The target was GTP cyclohydrolase 1 from Clostridium perfringens.

Target sequence: MIDKDKIREGMKLILEAIGEDINREGLIETPDRIARMYEEIFSGIGMNAKEHLSKTFEVHSNDLVLEKDITFYSMCEHHLVPFYGKVHIAYIPNGRVVGLSKLARCVEVYSKKPQLQERLTTEIADSIMEYLDAQGVMVVVEGEHMCMTMRGVRKPGAKTVTTTYRGKFLEDESLKNDVFRMISM

Starting nanobody, numbered sequentially along the chain: QVQLVETGGGLVQPGGSLRLSCTASGFAIDSAAMNWVRQAPGKGLEWLSRIGGTTGNTKYADSVKGRFTISRDNAKNTLYLQMNSLQPDDTAVYFCARQIYIPGTGYYEIDSWGQGTQVTVSS

Predicted complex (target, then binder):
């Protein structure tokens, strides 16, 4: 459970430390607004996607399923600034599939906490292997990191791509290539 | 602390039926895929059937399809194998086995076995 009182007090200290007047009209409610925002954007702490991935439907064929362009927003654990972009999920079913909204919910669970893009990528893949009993999973994340666009290097539009593979995708390069072609369509 | 204990084996005449039970402790039976495997005298292990953890999806080896049924009762934390139309070549020690996915490995693995229960089909 997120402690909003501690968040409010911490934010007052941060604002004072950067030299701001915490009582000016634009900032007087800011600590409370941030406390409420953090409750939403860190709602994935301690959570997994088991319940989201448990509502499944029987299928006649185990043909590859791709859901591409799932929007995600997360917070980089190094600086607590945003990174965001797209997740593409391919899996090979094992007799059952999940609704497309549930894959997006899986991404949300693992995004709504302090993260690394590499860990986000692997947690999504491992969750689908574990809870959907998939024969294979491939996850591709394209992220834009605000620490690169807002500070330091200032490379607007730069994207970091991470990929991970499980099961059948570890053994069959043609499957990986098929998915990359499908993502580009 | 993970334990699997098979019961329900015994002597049965050809054409008969038995139901095997596998009681689990240390984990919830539906948190992992569960398997039945048998070993006939002097033979290697033969996989028979699997039930998926979260999904509950079932699969069978061709040698037992139509005759054996895997099921579970989550409230009793118990896996079952209903065996019908038994024949002498079904004589074996029957094991249940837990199959889990360890994050990061990329593959599913069997991490726990029961001690087995003897089934003998003989007139």

All structures and binding effects described here were predicted by computation, and none was measured in the laboratory.

The first mutant, T54V/P103K, ranked about level with the starting design. In CDR2, valine kept the threonine's packing against target S54 and Y131 and also reached target K50. In CDR3, lysine stayed against target D126 and added a salt bridge to target E130, but binder G104 lost its backbone hydrogen bond to D126. Gains and losses may have cancelled, and the starting design remained the current lead.

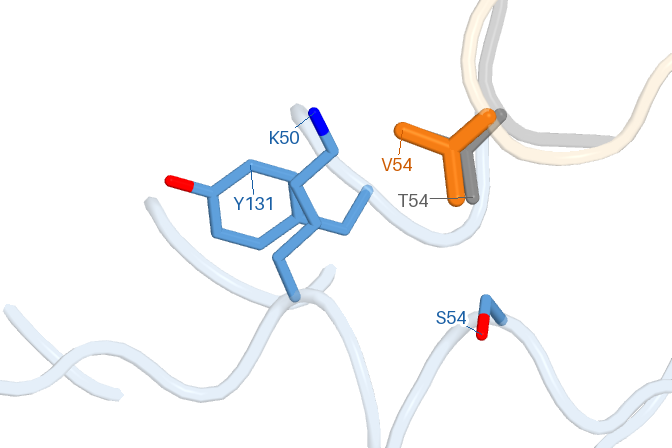
T54V beside target K50, S54 and Y131, with the old side chain in gray, the new one in orange and target residues in blue. The close-ups each come from a single predicted structure, whose polar contacts are dashed; the text goes by what most predictions agree on, which may be fewer bonds.

T55Y, in CDR2, was predicted to impair binding. Threonine had touched only target L132, whereas tyrosine spread over the surrounding surface and hydrogen-bonded to the backbone of target L53 and Y131. The ring may have crowded its neighbors, since binder T54 came off target Y131 and binder N57 came off target R96.

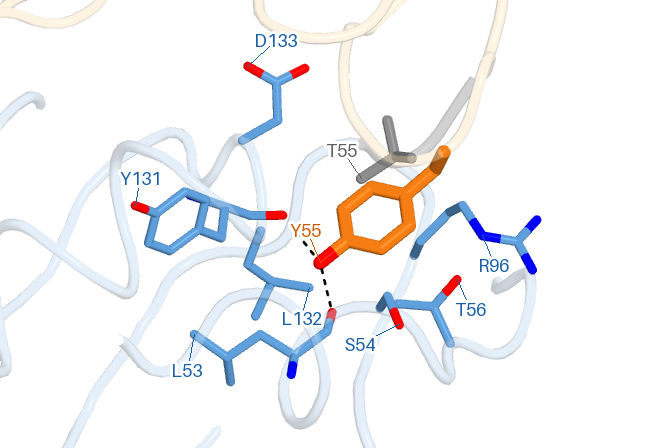
T55Y among target L53, T56, R96, Y131 and L132.

With P103K alone, computed binding went down. The salt bridge to target E130 formed again, but binder G106 lost its backbone hydrogen bond with target G167, and binder Y107 lifted off target G167 and L170. Proline's rigidity probably helped hold CDR3 in shape. The result also suggested that T54V had offset this cost in the first mutant.

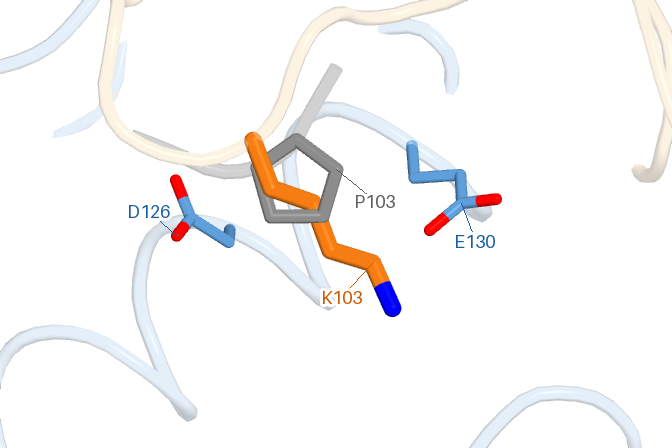
P103K with target D126 and E130.

Predicted affinity was far lower for N57D/Y101S. In CDR2, N57 had bonded to the backbone of target N94 and rested on target R96. In CDR3, Y101 had hydrogen-bonded to target D126 and R166 while lying against target D126, M129 and E130. Serine could hardly replace that ring, but the mutant could not be placed reliably on the target, and neither mutation could be blamed alone.

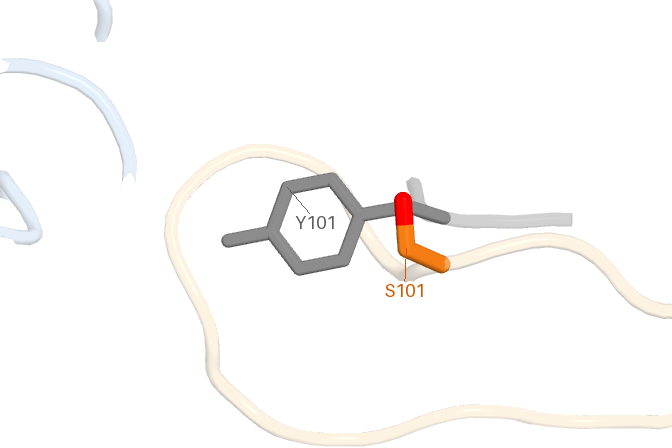
Y101S, with the old binder laid onto the new pose and no target residue near enough to draw.

T54V/Y108F ranked higher and became the current lead. Valine again added contact with target K50. In CDR3, phenylalanine kept the packing against target M129 and D133 while giving up tyrosine's hydrogen bonds to the backbone of target M129 and A134. Burying a hydroxyl means stripping away its water, so those bonds may have been worth little, although the pair did not reveal each mutation's share.

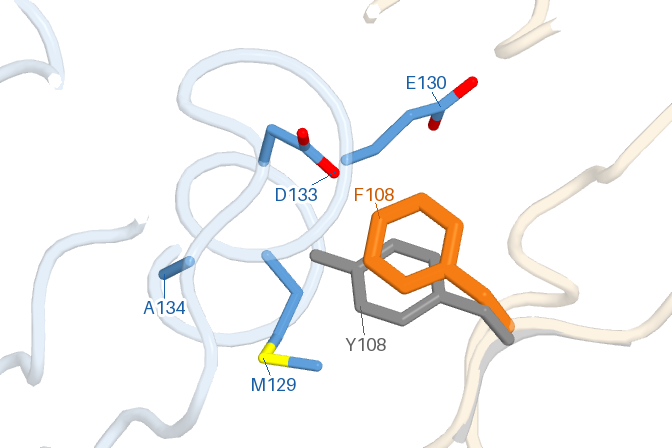
Y108F beside target M129, E130, D133 and A134.

Adding G52A was expected to enhance affinity, and it was carried forward. This CDR2 glycine had only grazed target D133, whereas alanine packed against it. The methyl group probably filled a small gap beside the aspartate, which also formed a salt bridge with binder R50.

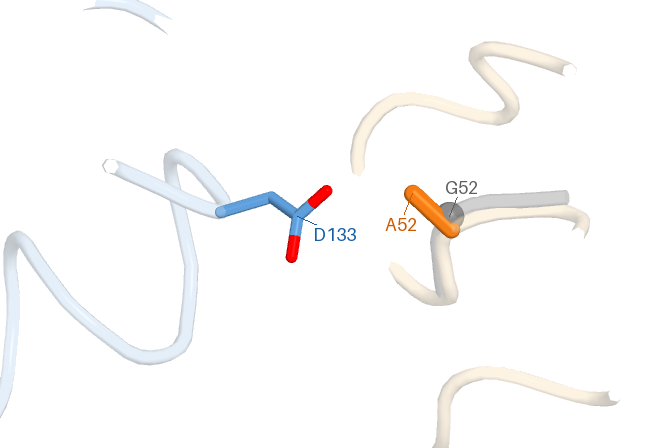
G52A next to target D133.

T55I left computed binding essentially unchanged and was not kept. Isoleucine held the contact with target L132 and extended to target R96 and D133. Both new partners were charged, so extra hydrocarbon against them may have offered little.

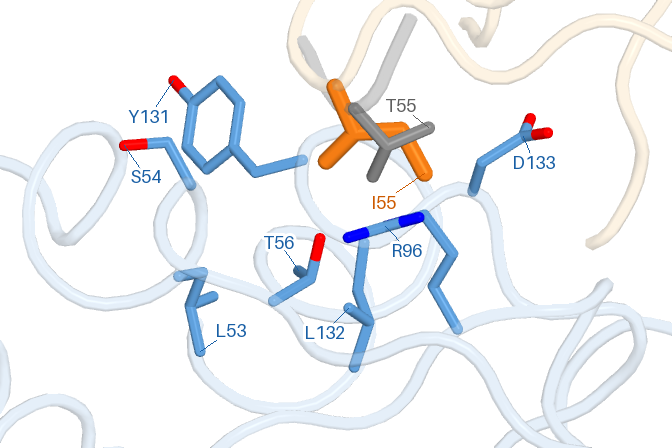
T55I among target residues including R96, L132 and D133.

A28P/G53A made no appreciable difference to predicted affinity, so the current lead stood. Neither position 28 in CDR1 nor position 53 in CDR2 touched the target consistently, before or after. Binder K59 gained packing against target N94, without evident benefit.

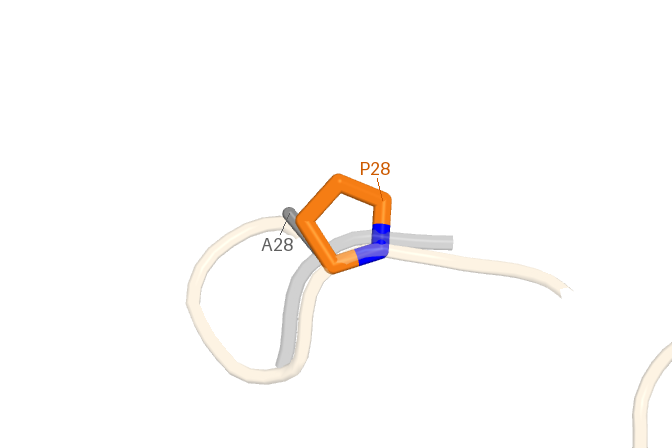
A28P, with no target residue close enough to draw.

Computed binding went up with A28P/G53A/I102S/G104S, which became the current lead. None of the new residues held a stable contact with the target. Position 104 even lost its backbone hydrogen bond to target D126, while binder K59 again settled against target N94. Because A28P/G53A had been neutral, the CDR3 serines probably mattered, alone or together with that pair, but the contacts did not explain the gain.

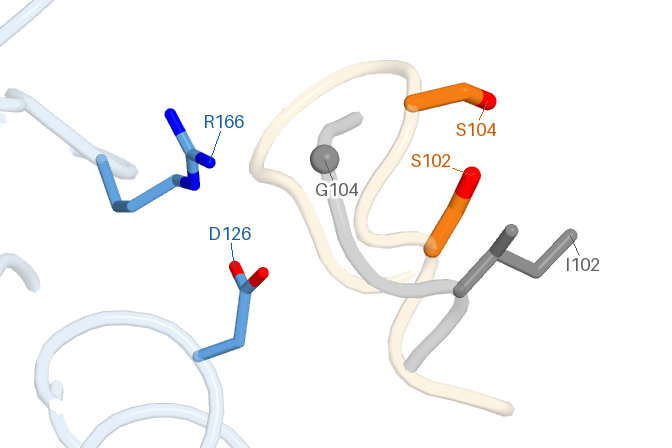
G104S and I102S with target D126 and R166.

R50K/T55F/P103E/F108N ranked far lower, and its position on the target was uncertain. The mutations replaced the arginine paired with target D133, the threonine on target L132, the proline on target D126 and the ring on target M129. A glutamate near acidic D126 and a polar side chain near methionine were plausible liabilities, but their effects could not be separated.

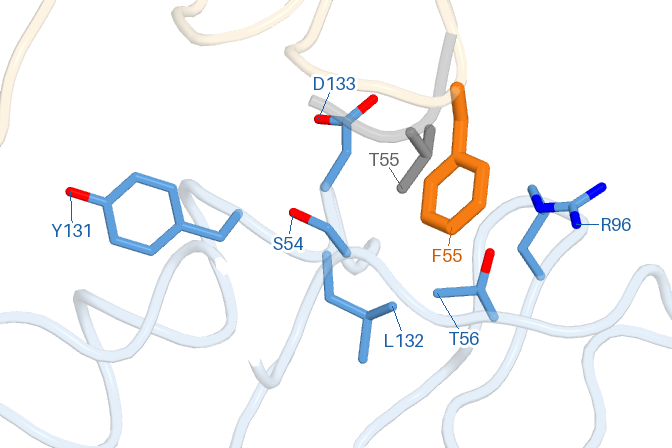
T55F with target S54, T56, R96, Y131, L132 and D133.

A52G/V54T/S104G/F108Y, which restored four starting residues, was expected to reduce affinity sharply. Position 52 drew away from target D133, position 54 lost target K50, and glycine at 104 did not recover its bond to target D126. Tyrosine regained its hydrogen bonds to the backbone of target M129 and A134, which apparently could not make up for the other changes.

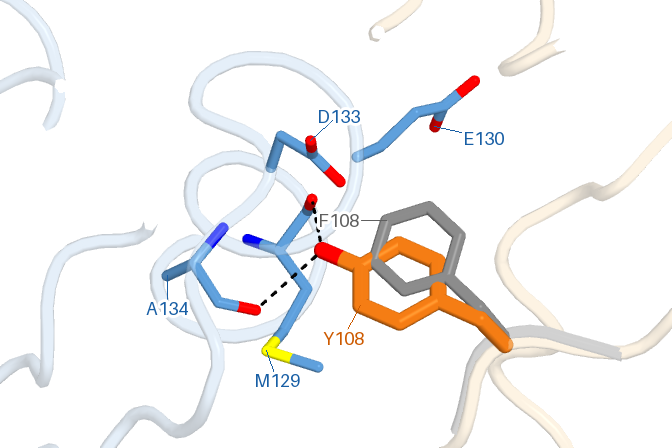
F108Y beside target M129, E130, D133 and A134.

For T55W/N57E, predicted affinity was lower. Tryptophan kept target L132, reached target R96 and hydrogen-bonded to target T56. Glutamate gave up the asparagine's contacts and sat near the like charge of target E58. Binder A52 and V54 also lost packing, suggesting that bulk, repulsion or both had shifted CDR2.

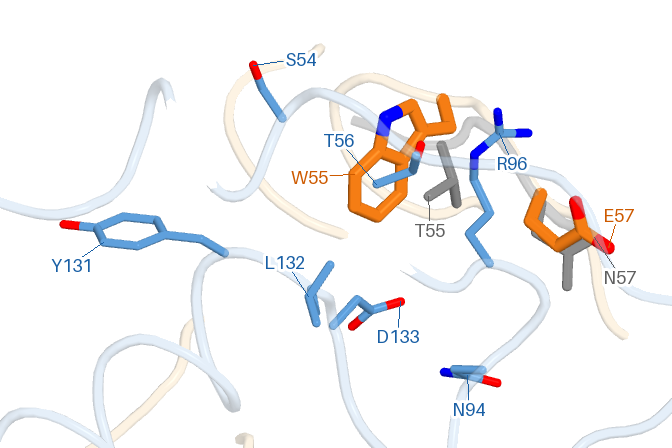
T55W and N57E near target T56, N94, R96 and L132, with the old binder laid onto the new pose.

K59I/Y107S was predicted to impair binding severely, and no dependable complex emerged. In the current lead, K59 of CDR2 hydrogen-bonded to target N94, while Y107 of CDR3 lay across target G167, L170 and E171 and bonded to the glutamate. Isoleucine had no side-chain donor and serine had little reach, so either loss could have contributed.

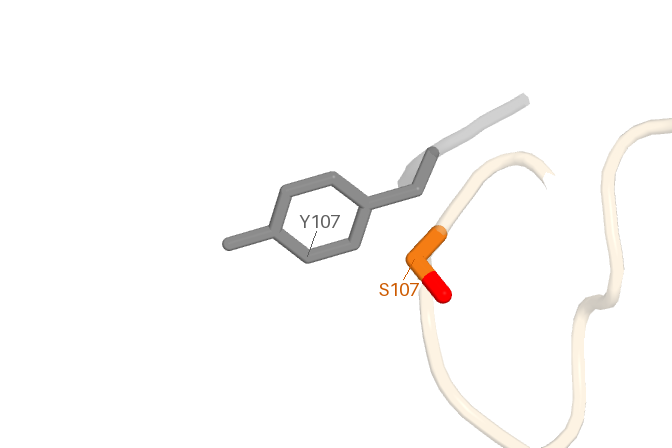
Y107S, with the old binder laid onto the new pose and no target residue within drawing range.

N57A/K59S ranked about the same as the current lead and was not adopted. Alanine still touched target R96, but the hydrogen bonds from both positions to target N94 disappeared. These bonds therefore seemed dispensable. That pointed toward Y107S as the larger problem in the previous mutant, though isoleucine at 59 might have carried its own cost.

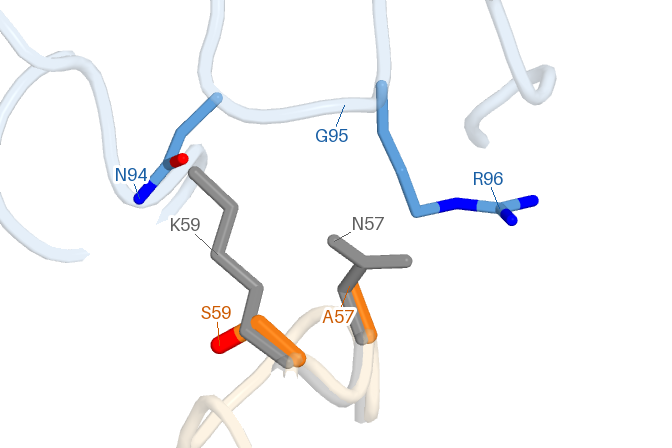
N57A and K59S beside target N94, G95 and R96.

Computed binding fell steeply with R50Y/Y107M. Tyrosine at CDR2 position 50 hydrogen-bonded to target N94 and D133 but could not supply the salt bridge. Methionine kept contact with target G167 and L170 but lost target E171, and packing by binder V54, P103 and F108 also thinned. Losing the original partners of both acidic residues was a likely cause.

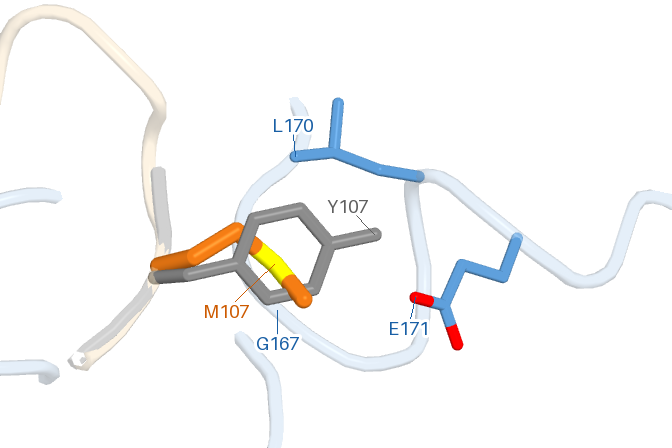
Y107M with target G167, L170 and E171.

The single mutation V54G was expected to reduce affinity. Without a side chain, the position no longer rested on target K50, S54 and Y131, and binder A52, T55 and K59 lost packing too. Valine thus appeared both to cover this helical patch and to steady the rest of CDR2.

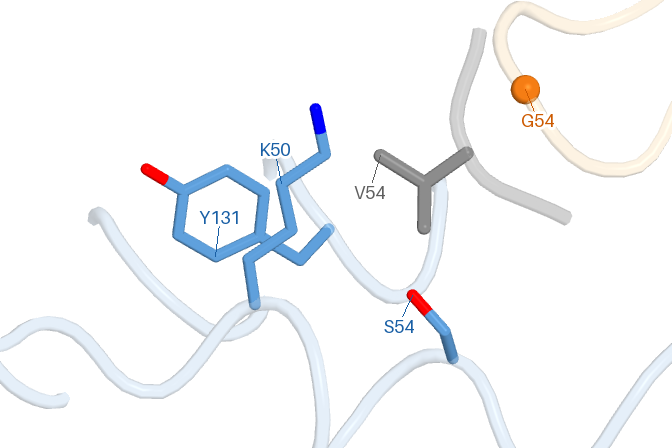
V54G beside target K50, S54 and Y131.

Y107R/I110F ranked lower than the current lead. Arginine formed a salt bridge with target E171 and still touched target L170, but left target G167. Position 110 in CDR3 made no lasting contact in either form. Charge pairing seemed a poor substitute for a flat ring lying over glycine, although an indirect effect of I110F remained possible.

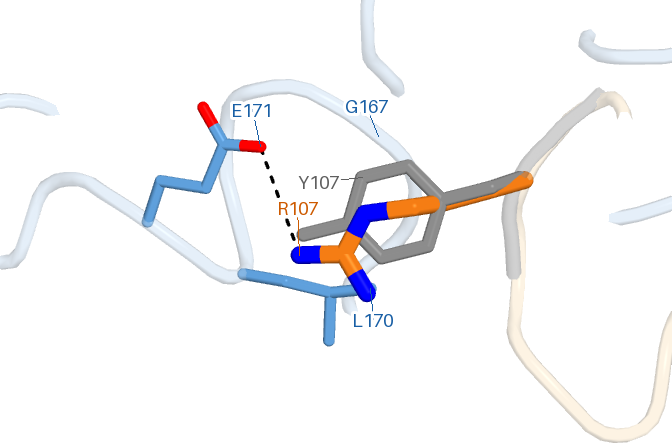
Y107R with target G167, L170 and E171.

R50N/Y107D had a much lower predicted affinity. Asparagine lost the salt bridge to target D133, and aspartate only brushed target M129, G167 and L170. Contacts from binder A52, T55 and N57 were lost as well. Both side chains were shorter, and the shift toward negative charge probably suited a surface bearing D133 and E171 poorly.

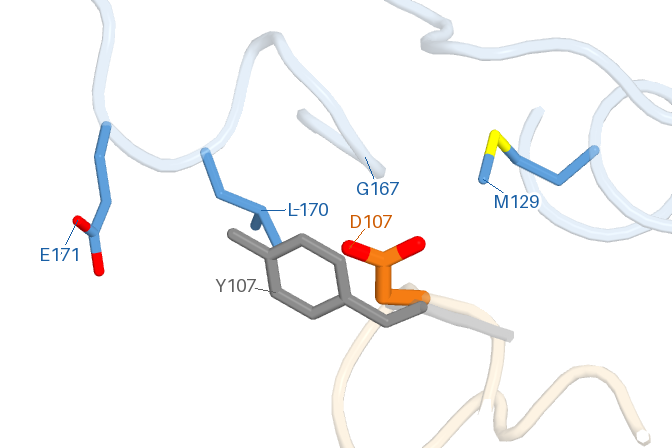
Y107D near target M129, G167, L170 and E171.

With G106Y/F108Y, computed binding went down by a wide margin. In CDR3, Y106 kept the backbone bond with target G167 and added packing against target R166 and L170, while Y108 hydrogen-bonded to target D133 and the backbone of target M129. However, binder K59, P103 and Y107 lost packing against target N94, D126 and E171, respectively. The new ring may have strained the loop, or the restored hydroxyl may have been costly to bury.

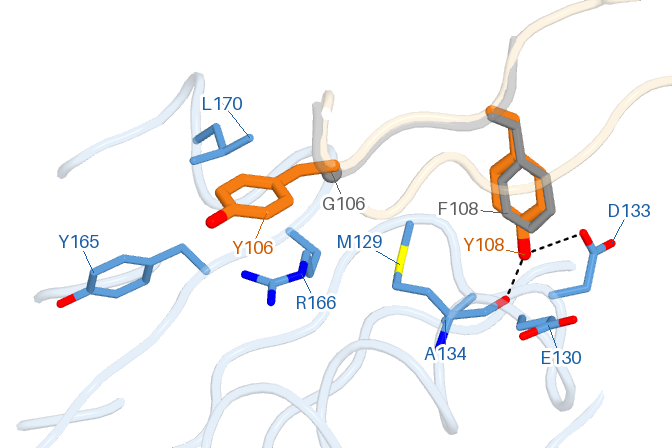
F108Y and G106Y among target M129, D133, R166 and L170.

The best design overall carried A28P/G52A/G53A/T54V/I102S/G104S/Y108F. It ranked far higher than the starting nanobody, and its interface was predicted with confidence.

Final sequence: QVQLVETGGGLVQPGGSLRLSCTASGFPIDSAAMNWVRQAPGKGLEWLSRIAAVTGNTKYADSVKGRFTISRDNAKNTLYLQMNSLQPDDTAVYFCARQIYSPSTGYFEIDSWGQGTQVTVSS

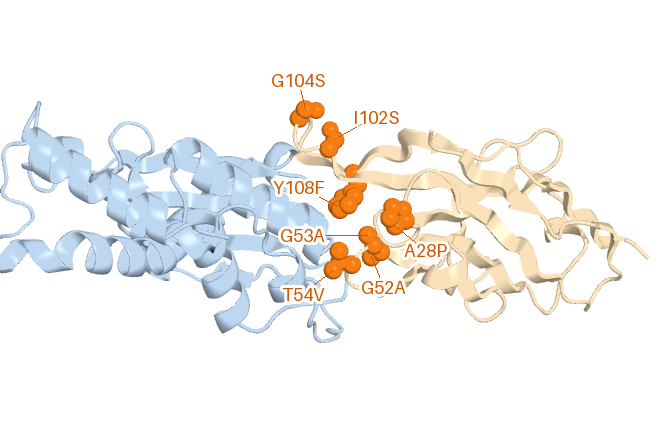
The whole final complex, with the target in pale blue, the binder in pale orange and side chains that differ from the start as orange spheres.

In CDR2, the predictions favored a positive charge supported by compact side chains. Arginine at 50 paired with target D133, alanine at 52 fitted against the same residue, and valine at 54 covered target K50, S54 and Y131. Threonine or isoleucine sufficed at 55 against target L132, and positions 57 and 59 tolerated small residues that gave up the bonds to target N94.

In CDR3, the predictions favored aromatic rings on a well-shaped loop: tyrosine at 101 bridging target D126 and R166, tyrosine at 107 across target G167, L170 and E171, and phenylalanine at 108 on target M129 and D133. Proline at 103 and glycine at 106 appeared to support that arrangement, and serines at 102 and 104 accompanied an unexplained gain. Apart from the proline, these CDR3 preferences came from combined mutations and were less certain, as was that for R50.

The changes to avoid, on these predictions, were aromatic bulk at 55, glycine at 54, replacement of P103, and combinations that removed R50, lost a CDR3 ring or put acidic side chains near the target's own. Extra contacts generally did not raise predicted affinity when they came at the expense of neighboring packing.